Biochemist: An aspartate in a target loop lies where both helices of our 73-residue minibinder meet it. The target is a DUF4357 domain-containing protein from Cytophagales, possibly just one domain of it.

Target: MEEFISHSKVLISTLGHKVFEEKREAKSPEQTQECYYIKAVRGADAQGEPTSDGFVVFEGSKVATSTTSSFSKSLLRLRNDLIDKGMIVQQNGEFQLVEDCIFSSPSTAASMVLGRSANGLQEWKLKGGTTLKKVETKND

Starting binder: SRRRRRRRLIRRLIRLAREIMRLRRELRRRKRRLKKMKRGSEAYIRARRAYIEVLVLKQKVRSDFYDTLRALQ

Predicted starting complex, target first:
Amino acid sequence: MEEFISHSKVLISTLGHKVFEEKREAKSPEQTQECYYIKAVRGADAQGEPTSDGFVVFEGSKVATSTTSSFSKSLLRLRNDLIDKGMIVQQNGEFQLVEDCIFSSPSTAASMVLGRSANGLQEWKLKGGTTLKKVETKND
Amino acid sequence: SRRRRRRRLIRRLIRLAREIMRLRRELRRRKRRLKKMKRGSEAYIRARRAYIEVLVLKQKVRSDFYDTLRALQ
């Protein structure tokens, strides 16, 4: 029975590894003219865009390697889930998304990227520096 | 029994892994099509919404995979 369980663990680990191997080559974040950017300390370097249901952070985006005391318990659980589930991988001292990931709001996405509590309307910016807040108020 | 439950969990993991790989290929295909579309068109808006729905589904299936893996331990 121990051998059967051991072989099954090897097979299951191989399946999990295969799920990640299709993403081994890290890509730069999606480069579109309508992307919003965050670039900050602790390795934060991300691109994304709002959706009707939240905010998508693109594959290849890097999240902060450490969190601050303002990073909530619920965000810490989500970050740990994303790492445990292989959505965020540690590679060359960086924490990188291996595929597009949707978050419930721009603020949740920004906080995840920055590793601290953050206002996504202020933190997410177009290439020219225009904040998400300014874009959303102009379009109203 | 324990043996029957464990075999069921293993079959579930295999099924979930296959689904994750299928959804990943589908997401890649959809993303390539979106890059070729005119932004702001009705077709683009509908296709992007559909892409987001598939992305949400894959995130749930991936979560189910790791929950099942934990249950096997």

Structural biologist: That is the target's Asp100, part of an acidic surface facing the binder's arginines and lysines. Farther along, a target helix offers hydrophobic Ile12, Leu15, Val19 and Phe20. Every structure and binding effect here comes from computation, not measurement.

Biochemist: Each step builds on the best design so far, the baseline. Do leucine 13 to tyrosine, isoleucine 20 to arginine and arginine 24 to glutamate make a better binder?

Structural biologist: No, predicted binding is about the same, so the baseline stays. The pose shifts, and first-helix positions 13 and 20 lose the target's Ile12 and Val19. Position 24 trades a salt bridge to target Glu22 for a like charge near Glu99. The contacts don't explain why this costs so little.

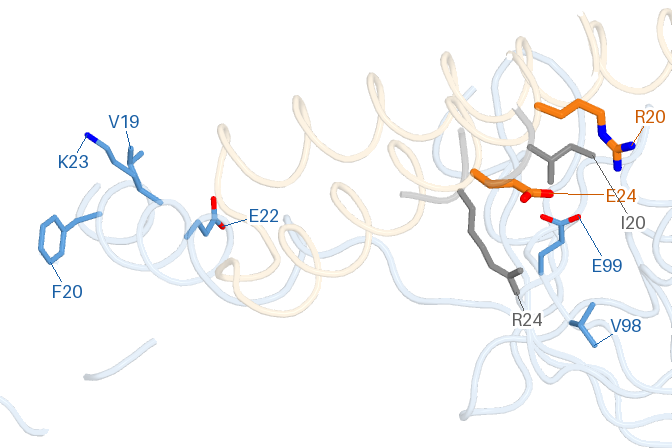
Arginine 24 to glutamate and isoleucine 20 to arginine, with old side chains gray, new ones orange, and target residues including Val19, Glu22 and Glu99 blue. Here and below, any dashes link polar atoms that lie close in one sampled model; some don't hold up in repeat predictions, and the text doesn't count them.

Biochemist: Do leucine 55 to tyrosine, aspartate 67 to tryptophan and leucine 69 to serine favour or disfavour binding?

Structural biologist: They strongly disfavour predicted binding, and no reliable pose emerges. These second-helix leucines normally rest against the target's Asp100 and Ile12. Tyrosine may crowd the former while serine withdraws hydrophobic cover from the latter, but neither effect is isolated.

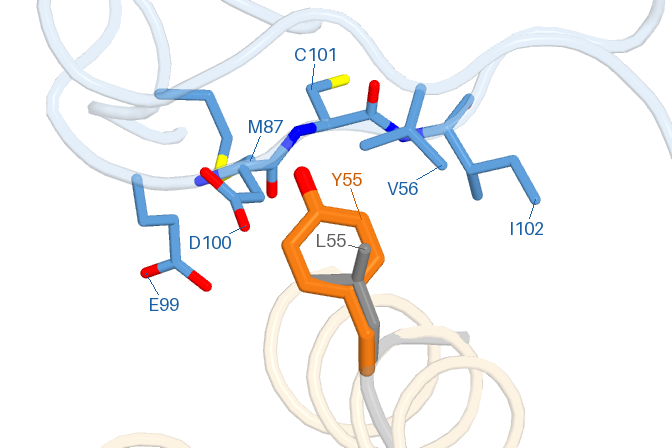
Leucine 55 to tyrosine, overlaid on the baseline pose, with target Val56, Asp100 and Ile102.

Biochemist: With arginine 24 to asparagine, tyrosine 66 to tryptophan and aspartate 67 to glutamine, is the binder stronger or weaker?

Structural biologist: Weaker, as modelled, and its placement is uncertain. Asparagine cannot keep the salt bridge to target Glu22, and tryptophan may be too bulky where Tyr66 meets the target's Phe20 and Lys85.

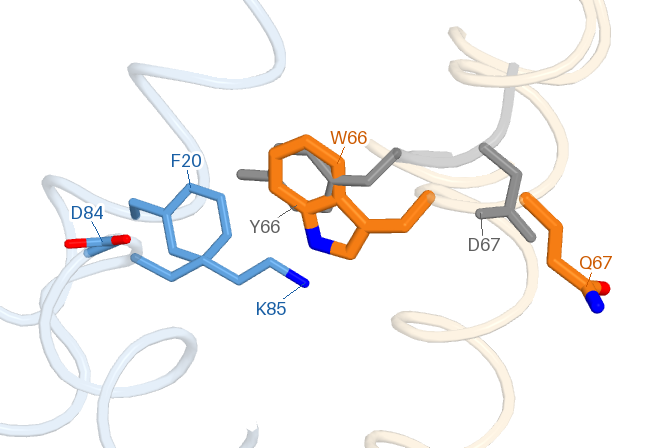
Tyrosine 66 to tryptophan and aspartate 67 to glutamine, with target Phe20, Asp84 and Lys85.

Biochemist: Where do isoleucine 20 to glycine, arginine 24 to leucine and serine 63 to aspartate land us?

Structural biologist: Below the baseline in predicted binding. The original residues meet the target's Val19, Glu22 and Lys85, respectively. Glycine could loosen the helix and leucine cannot form a salt bridge, but without a dependable pose those remain guesses at the cause.

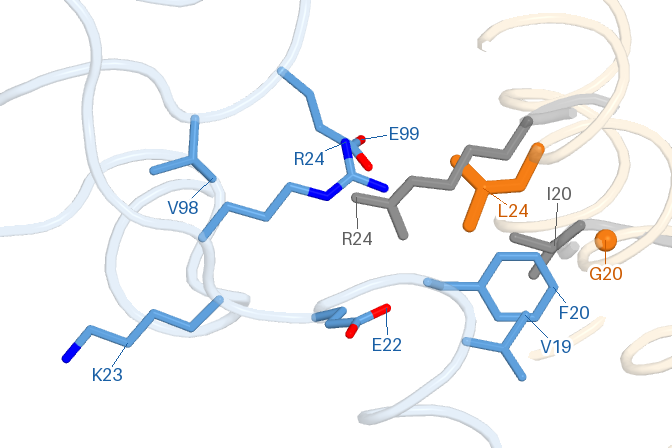
Arginine 24 to leucine and isoleucine 20 to glycine, with target Val19, Glu22 and Glu99.

Biochemist: Are leucine 27 to threonine, lysine 31 to arginine and arginine 39 to lysine likely to strengthen binding?

Structural biologist: No, they are predicted to be neutral, and we keep the starting design. In a shifted pose, Arg31 preserves the salt bridge to target Asp100 and adds Phe58. Lys39, in the binder's loop, still touches target Glu34 but loses that salt bridge. Position 27 makes no lasting contact either way. Gains and losses may cancel.

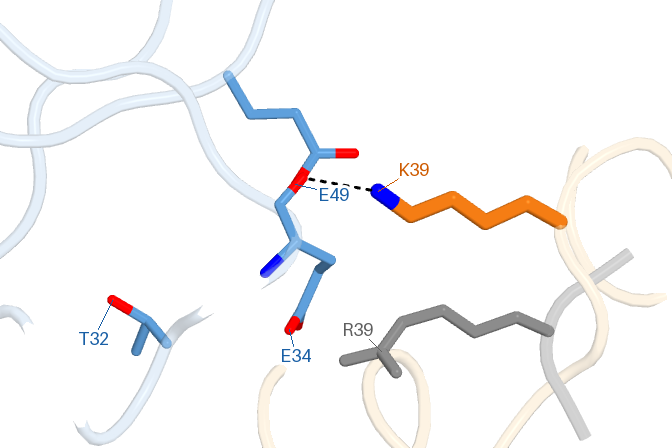
Arginine 39 to lysine, with target Thr32, Glu34 and Glu49.

Biochemist: What would you anticipate from methionine 21 to alanine, arginine 24 to proline and leucine 55 to glutamine?

Structural biologist: A steep decline in computed binding, with no clear docking position. The replaced side chains contact the target's Lys18, Glu22 and Asp100. Proline may also disrupt the first helix, since it lacks a backbone hydrogen-bond donor.

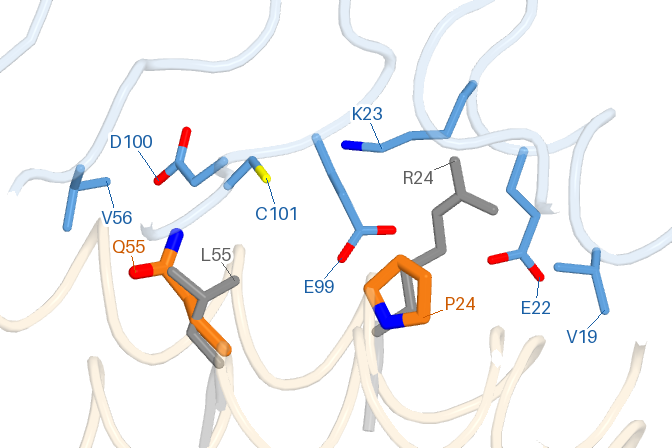
Arginine 24 to proline and leucine 55 to glutamine, overlaid on the baseline pose, with target Glu22 and Asp100.

Biochemist: Does arginine 62 to isoleucine make a better binder?

Structural biologist: Yes, the prediction improves, and this becomes the baseline. Arg62, on the second helix, bridges to the target's Glu99, touches Met87 and hydrogen-bonds to the Gly86 backbone. Isoleucine instead settles against target Phe20 and Lys85. An aromatic ring and a lysine's hydrocarbon stem plausibly suit a compact hydrophobic neighbour well enough to repay the lost polar bonds.

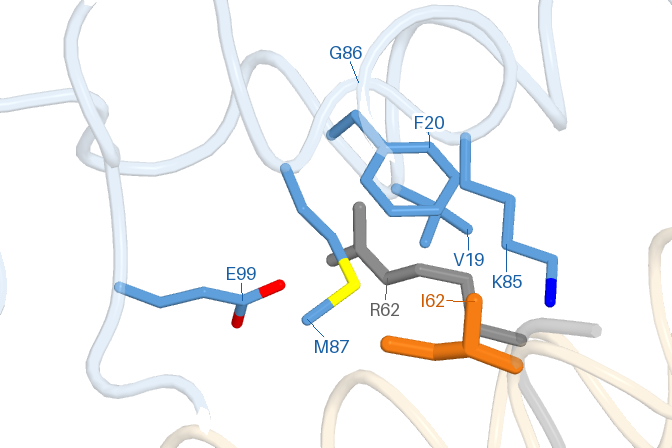
Arginine 62 to isoleucine, with target Phe20, Lys85, Gly86, Met87 and Glu99.

Biochemist: Does arginine 24 to alanine favour or disfavour binding?

Structural biologist: It heavily disfavours modelled binding. In this baseline, Arg24 only grazes the target's Val19, Glu22, Lys23 and Glu99, and alanine holds none of them. The pose shifts, and binder Ile10 and Leu13 lose target Ile12. Arginine may help position the first helix here, though its light contacts hardly explain the drop, and glutamate is tolerated in our earlier combination.

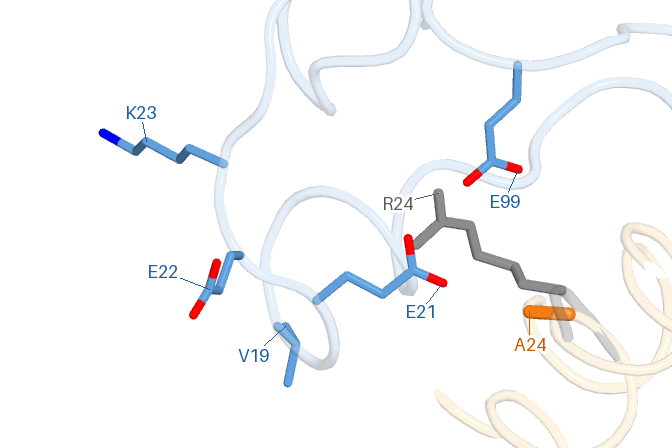
Arginine 24 to alanine, with target Val19, Glu22, Lys23 and Glu99.

Biochemist: Does serine 63 to valine give a stronger binder or a weaker one?

Structural biologist: A much weaker one, by prediction. Serine only brushes target Lys85, whereas valine meets target Ile12 in a different pose. Perhaps its branched side chain fits the original arrangement poorly.

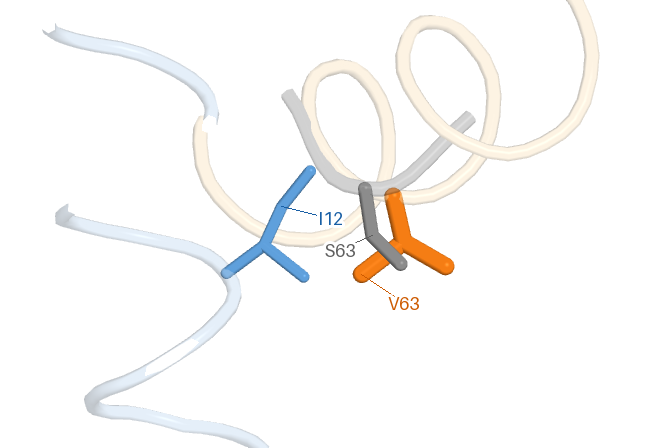
Serine 63 to valine, with the old binder overlaid on the new pose beside target Ile12.

Biochemist: Where does a variant with lysine 35 to arginine, tyrosine 44 to tryptophan and valine 56 to alanine land?

Structural biologist: Above the baseline in predicted binding, so all three carry forward. Neither Arg35 nor Trp44 holds the target steadily, and Ala56 retains little of valine's contact with target Ile102. But the pose shifts, bringing binder Leu55 and Gln59 against Ile102, and binder Ile52 against the target's Val56. The smaller alanine may let its neighbours settle closer, though no substitution earns the credit alone.

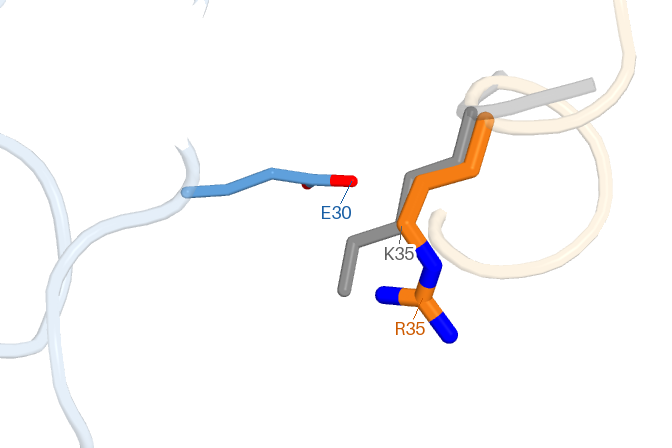
Lysine 35 to arginine, with target Glu30.

Biochemist: Are methionine 21 to aspartate, arginine 48 to glutamine and glutamine 59 to glutamate likely to strengthen binding?

Structural biologist: No, they are expected to weaken it greatly. The binder docks differently. Position 48 leaves its salt bridge with target Glu49 for Asp100 and Ile102, while position 59 abandons target Met87, Cys101 and Ile102 for Lys85. Each substitution makes the binder less positive, which probably suits this acidic surface badly.

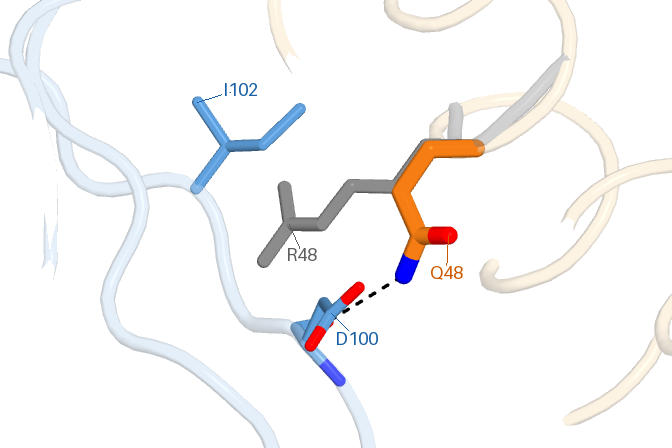
Arginine 48 to glutamine, with the old binder overlaid on the new pose beside target Asp100 and Ile102.

Biochemist: What would you anticipate from tyrosine 66 to phenylalanine?

Structural biologist: Essentially no change in computed binding, so the baseline stands. Either ring lies against target Lys85, suggesting that the hydroxyl contributes little.

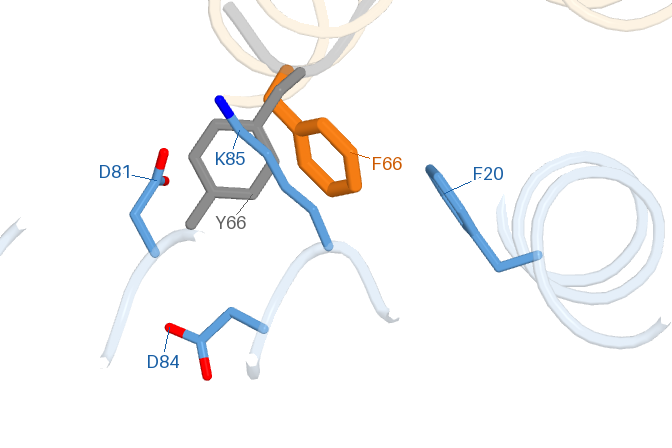
Tyrosine 66 to phenylalanine, with target Phe20, Asp84 and Lys85.

Biochemist: Does tyrosine 66 to phenylalanine make a better binder together with leucine 13 to alanine and alanine 50 to arginine?

Structural biologist: Yes, as modelled, and this is our new baseline. Phe66 now meets target Phe20 as well as Lys85. Position 13 goes from skimming target Ile12 and Leu15 to skimming only Leu15, and Arg50 finds no regular partner. Since phenylalanine alone is neutral, the gain seems to need at least one companion, perhaps through Arg50's long-range attraction to the acidic surface.

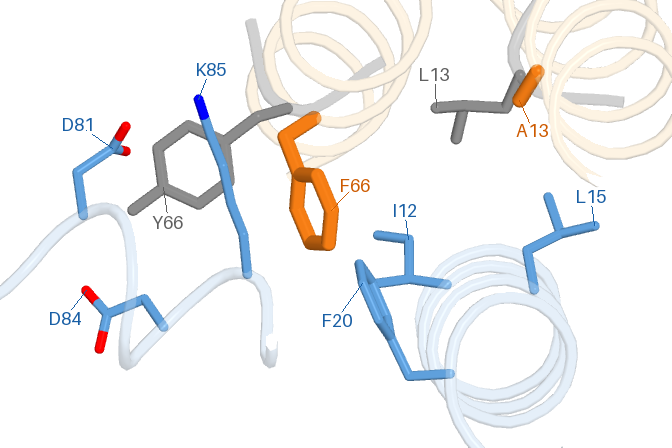
Tyrosine 66 to phenylalanine and leucine 13 to alanine, with target Ile12, Leu15, Phe20 and Lys85.

Biochemist: Does tyrosine 51 to leucine favour or disfavour binding?

Structural biologist: It sharply disfavours predicted binding. Tyr51, on the second helix, hydrogen-bonds to target Asp100, while leucine has no hydroxyl and loses touch. The pose shifts, separating binder Arg35 from target Glu30, and binder Arg39 from target Glu34 and Glu49. The tyrosine probably anchors this end of the binder.

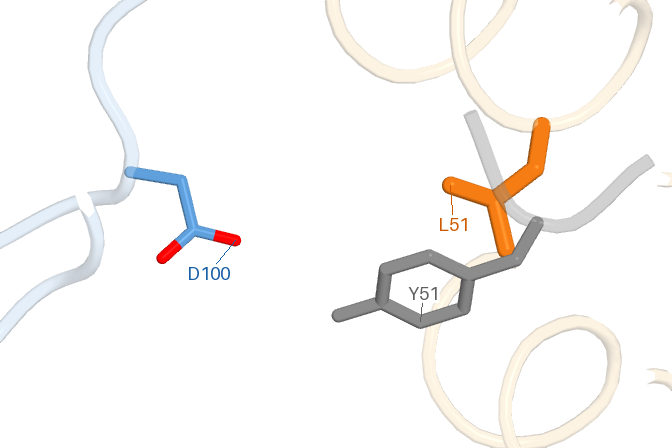
Tyrosine 51 to leucine, with target Asp100.

Biochemist: Is the binder stronger or weaker with isoleucine 10 to phenylalanine, leucine 55 to histidine and leucine 72 to asparagine?

Structural biologist: Far weaker in the prediction, with no trustworthy placement. In the baseline, Ile10 just reaches target Leu11, Leu55 covers target Asp100 and Ile102, and Leu72 covers target Ile12. More polar replacements for the leucines probably suit those isoleucines poorly.

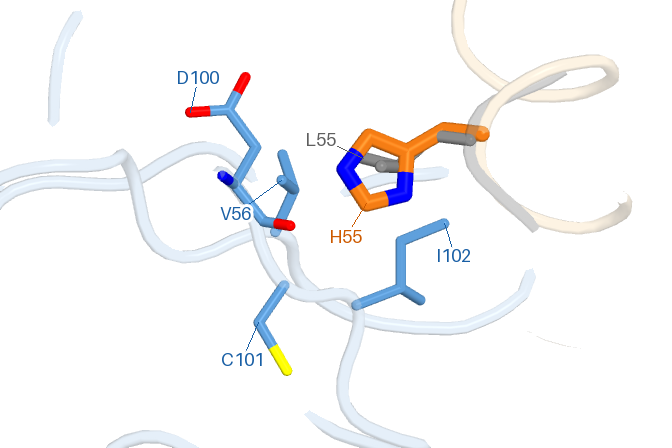
Leucine 55 to histidine, overlaid on the baseline pose, with target Val56, Asp100 and Ile102.

Biochemist: Where do tyrosine 51 to arginine, glutamine 59 to tryptophan and leucine 72 to tyrosine land us?

Structural biologist: Far below the baseline in computed binding. Arg51 forms a salt bridge to target Asp100, but binder Lys31 loses its own. Trp59 adds target Leu82 and moves its hydrogen bond from the Ile102 backbone to that of Asp100. Tyr72 keeps target Ile12 and adds Lys9 and the Ile5 backbone. These contacts don't readily explain the drop, though the new ones may displace better ones.

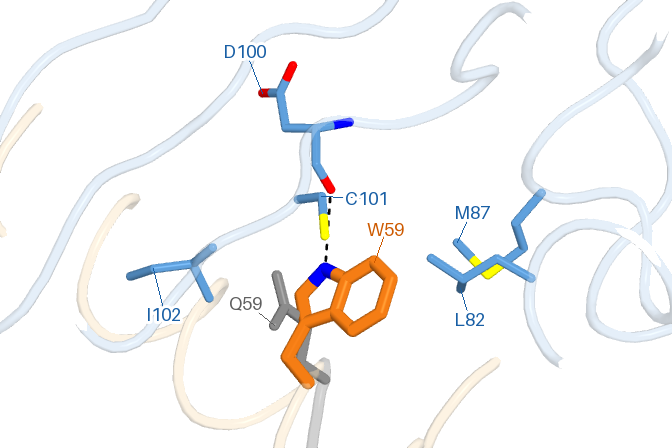
Glutamine 59 to tryptophan, with target Leu82, Met87, Asp100 and Ile102.

Biochemist: Which design comes out best?

Structural biologist: The one carrying Ala13, Arg35, Trp44, Arg50, Ala56, Ile62 and Phe66. It is predicted to bind far better than the start, with a confidently modelled interface.

Final binder: SRRRRRRRLIRRAIRLAREIMRLRRELRRRKRRLRKMKRGSEAWIRARRRYIEVLALKQKVISDFFDTLRALQ

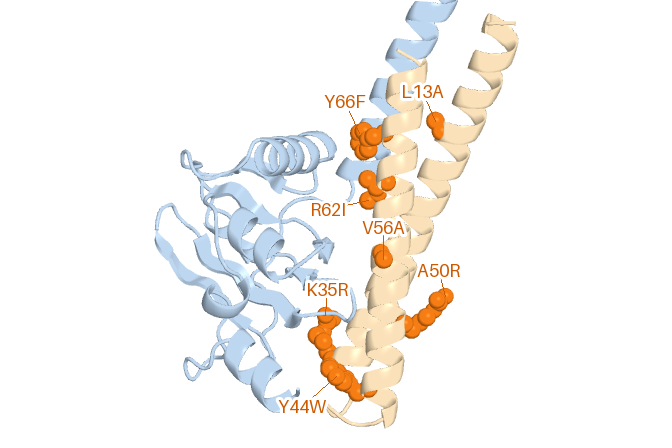
The final complex, with the target pale blue, the binder pale orange and substituted side chains as orange spheres.

Biochemist: So what does this target want from a binder?

Structural biologist: The predictions favour positive side chains along its acidic surface: binder Lys31 at Asp100, Arg24 and Lys58 at Glu99, Arg35 at Glu30, and Arg39 and Arg48 at Glu49. They also favour hydrogen bonds from binder Tyr51 to Asp100 and from Gln59 to the Ile102 backbone.

Elsewhere they favour hydrophobic binder residues: Leu55 against the target's Ile102, Ile62 and Phe66 around its Phe20 and Lys85, and Leu69 and Leu72 over its Ile12.

Single substitutions give the clearest case for choosing Ile62 and keeping Arg24, Tyr51 and little Ser63. Combined ones argue, less directly, against helix breakers, bulky or polar replacements for Leu55, and a shift toward negative charge at positions 48 and 59. Extra contacts alone are no reason to expect tighter binding.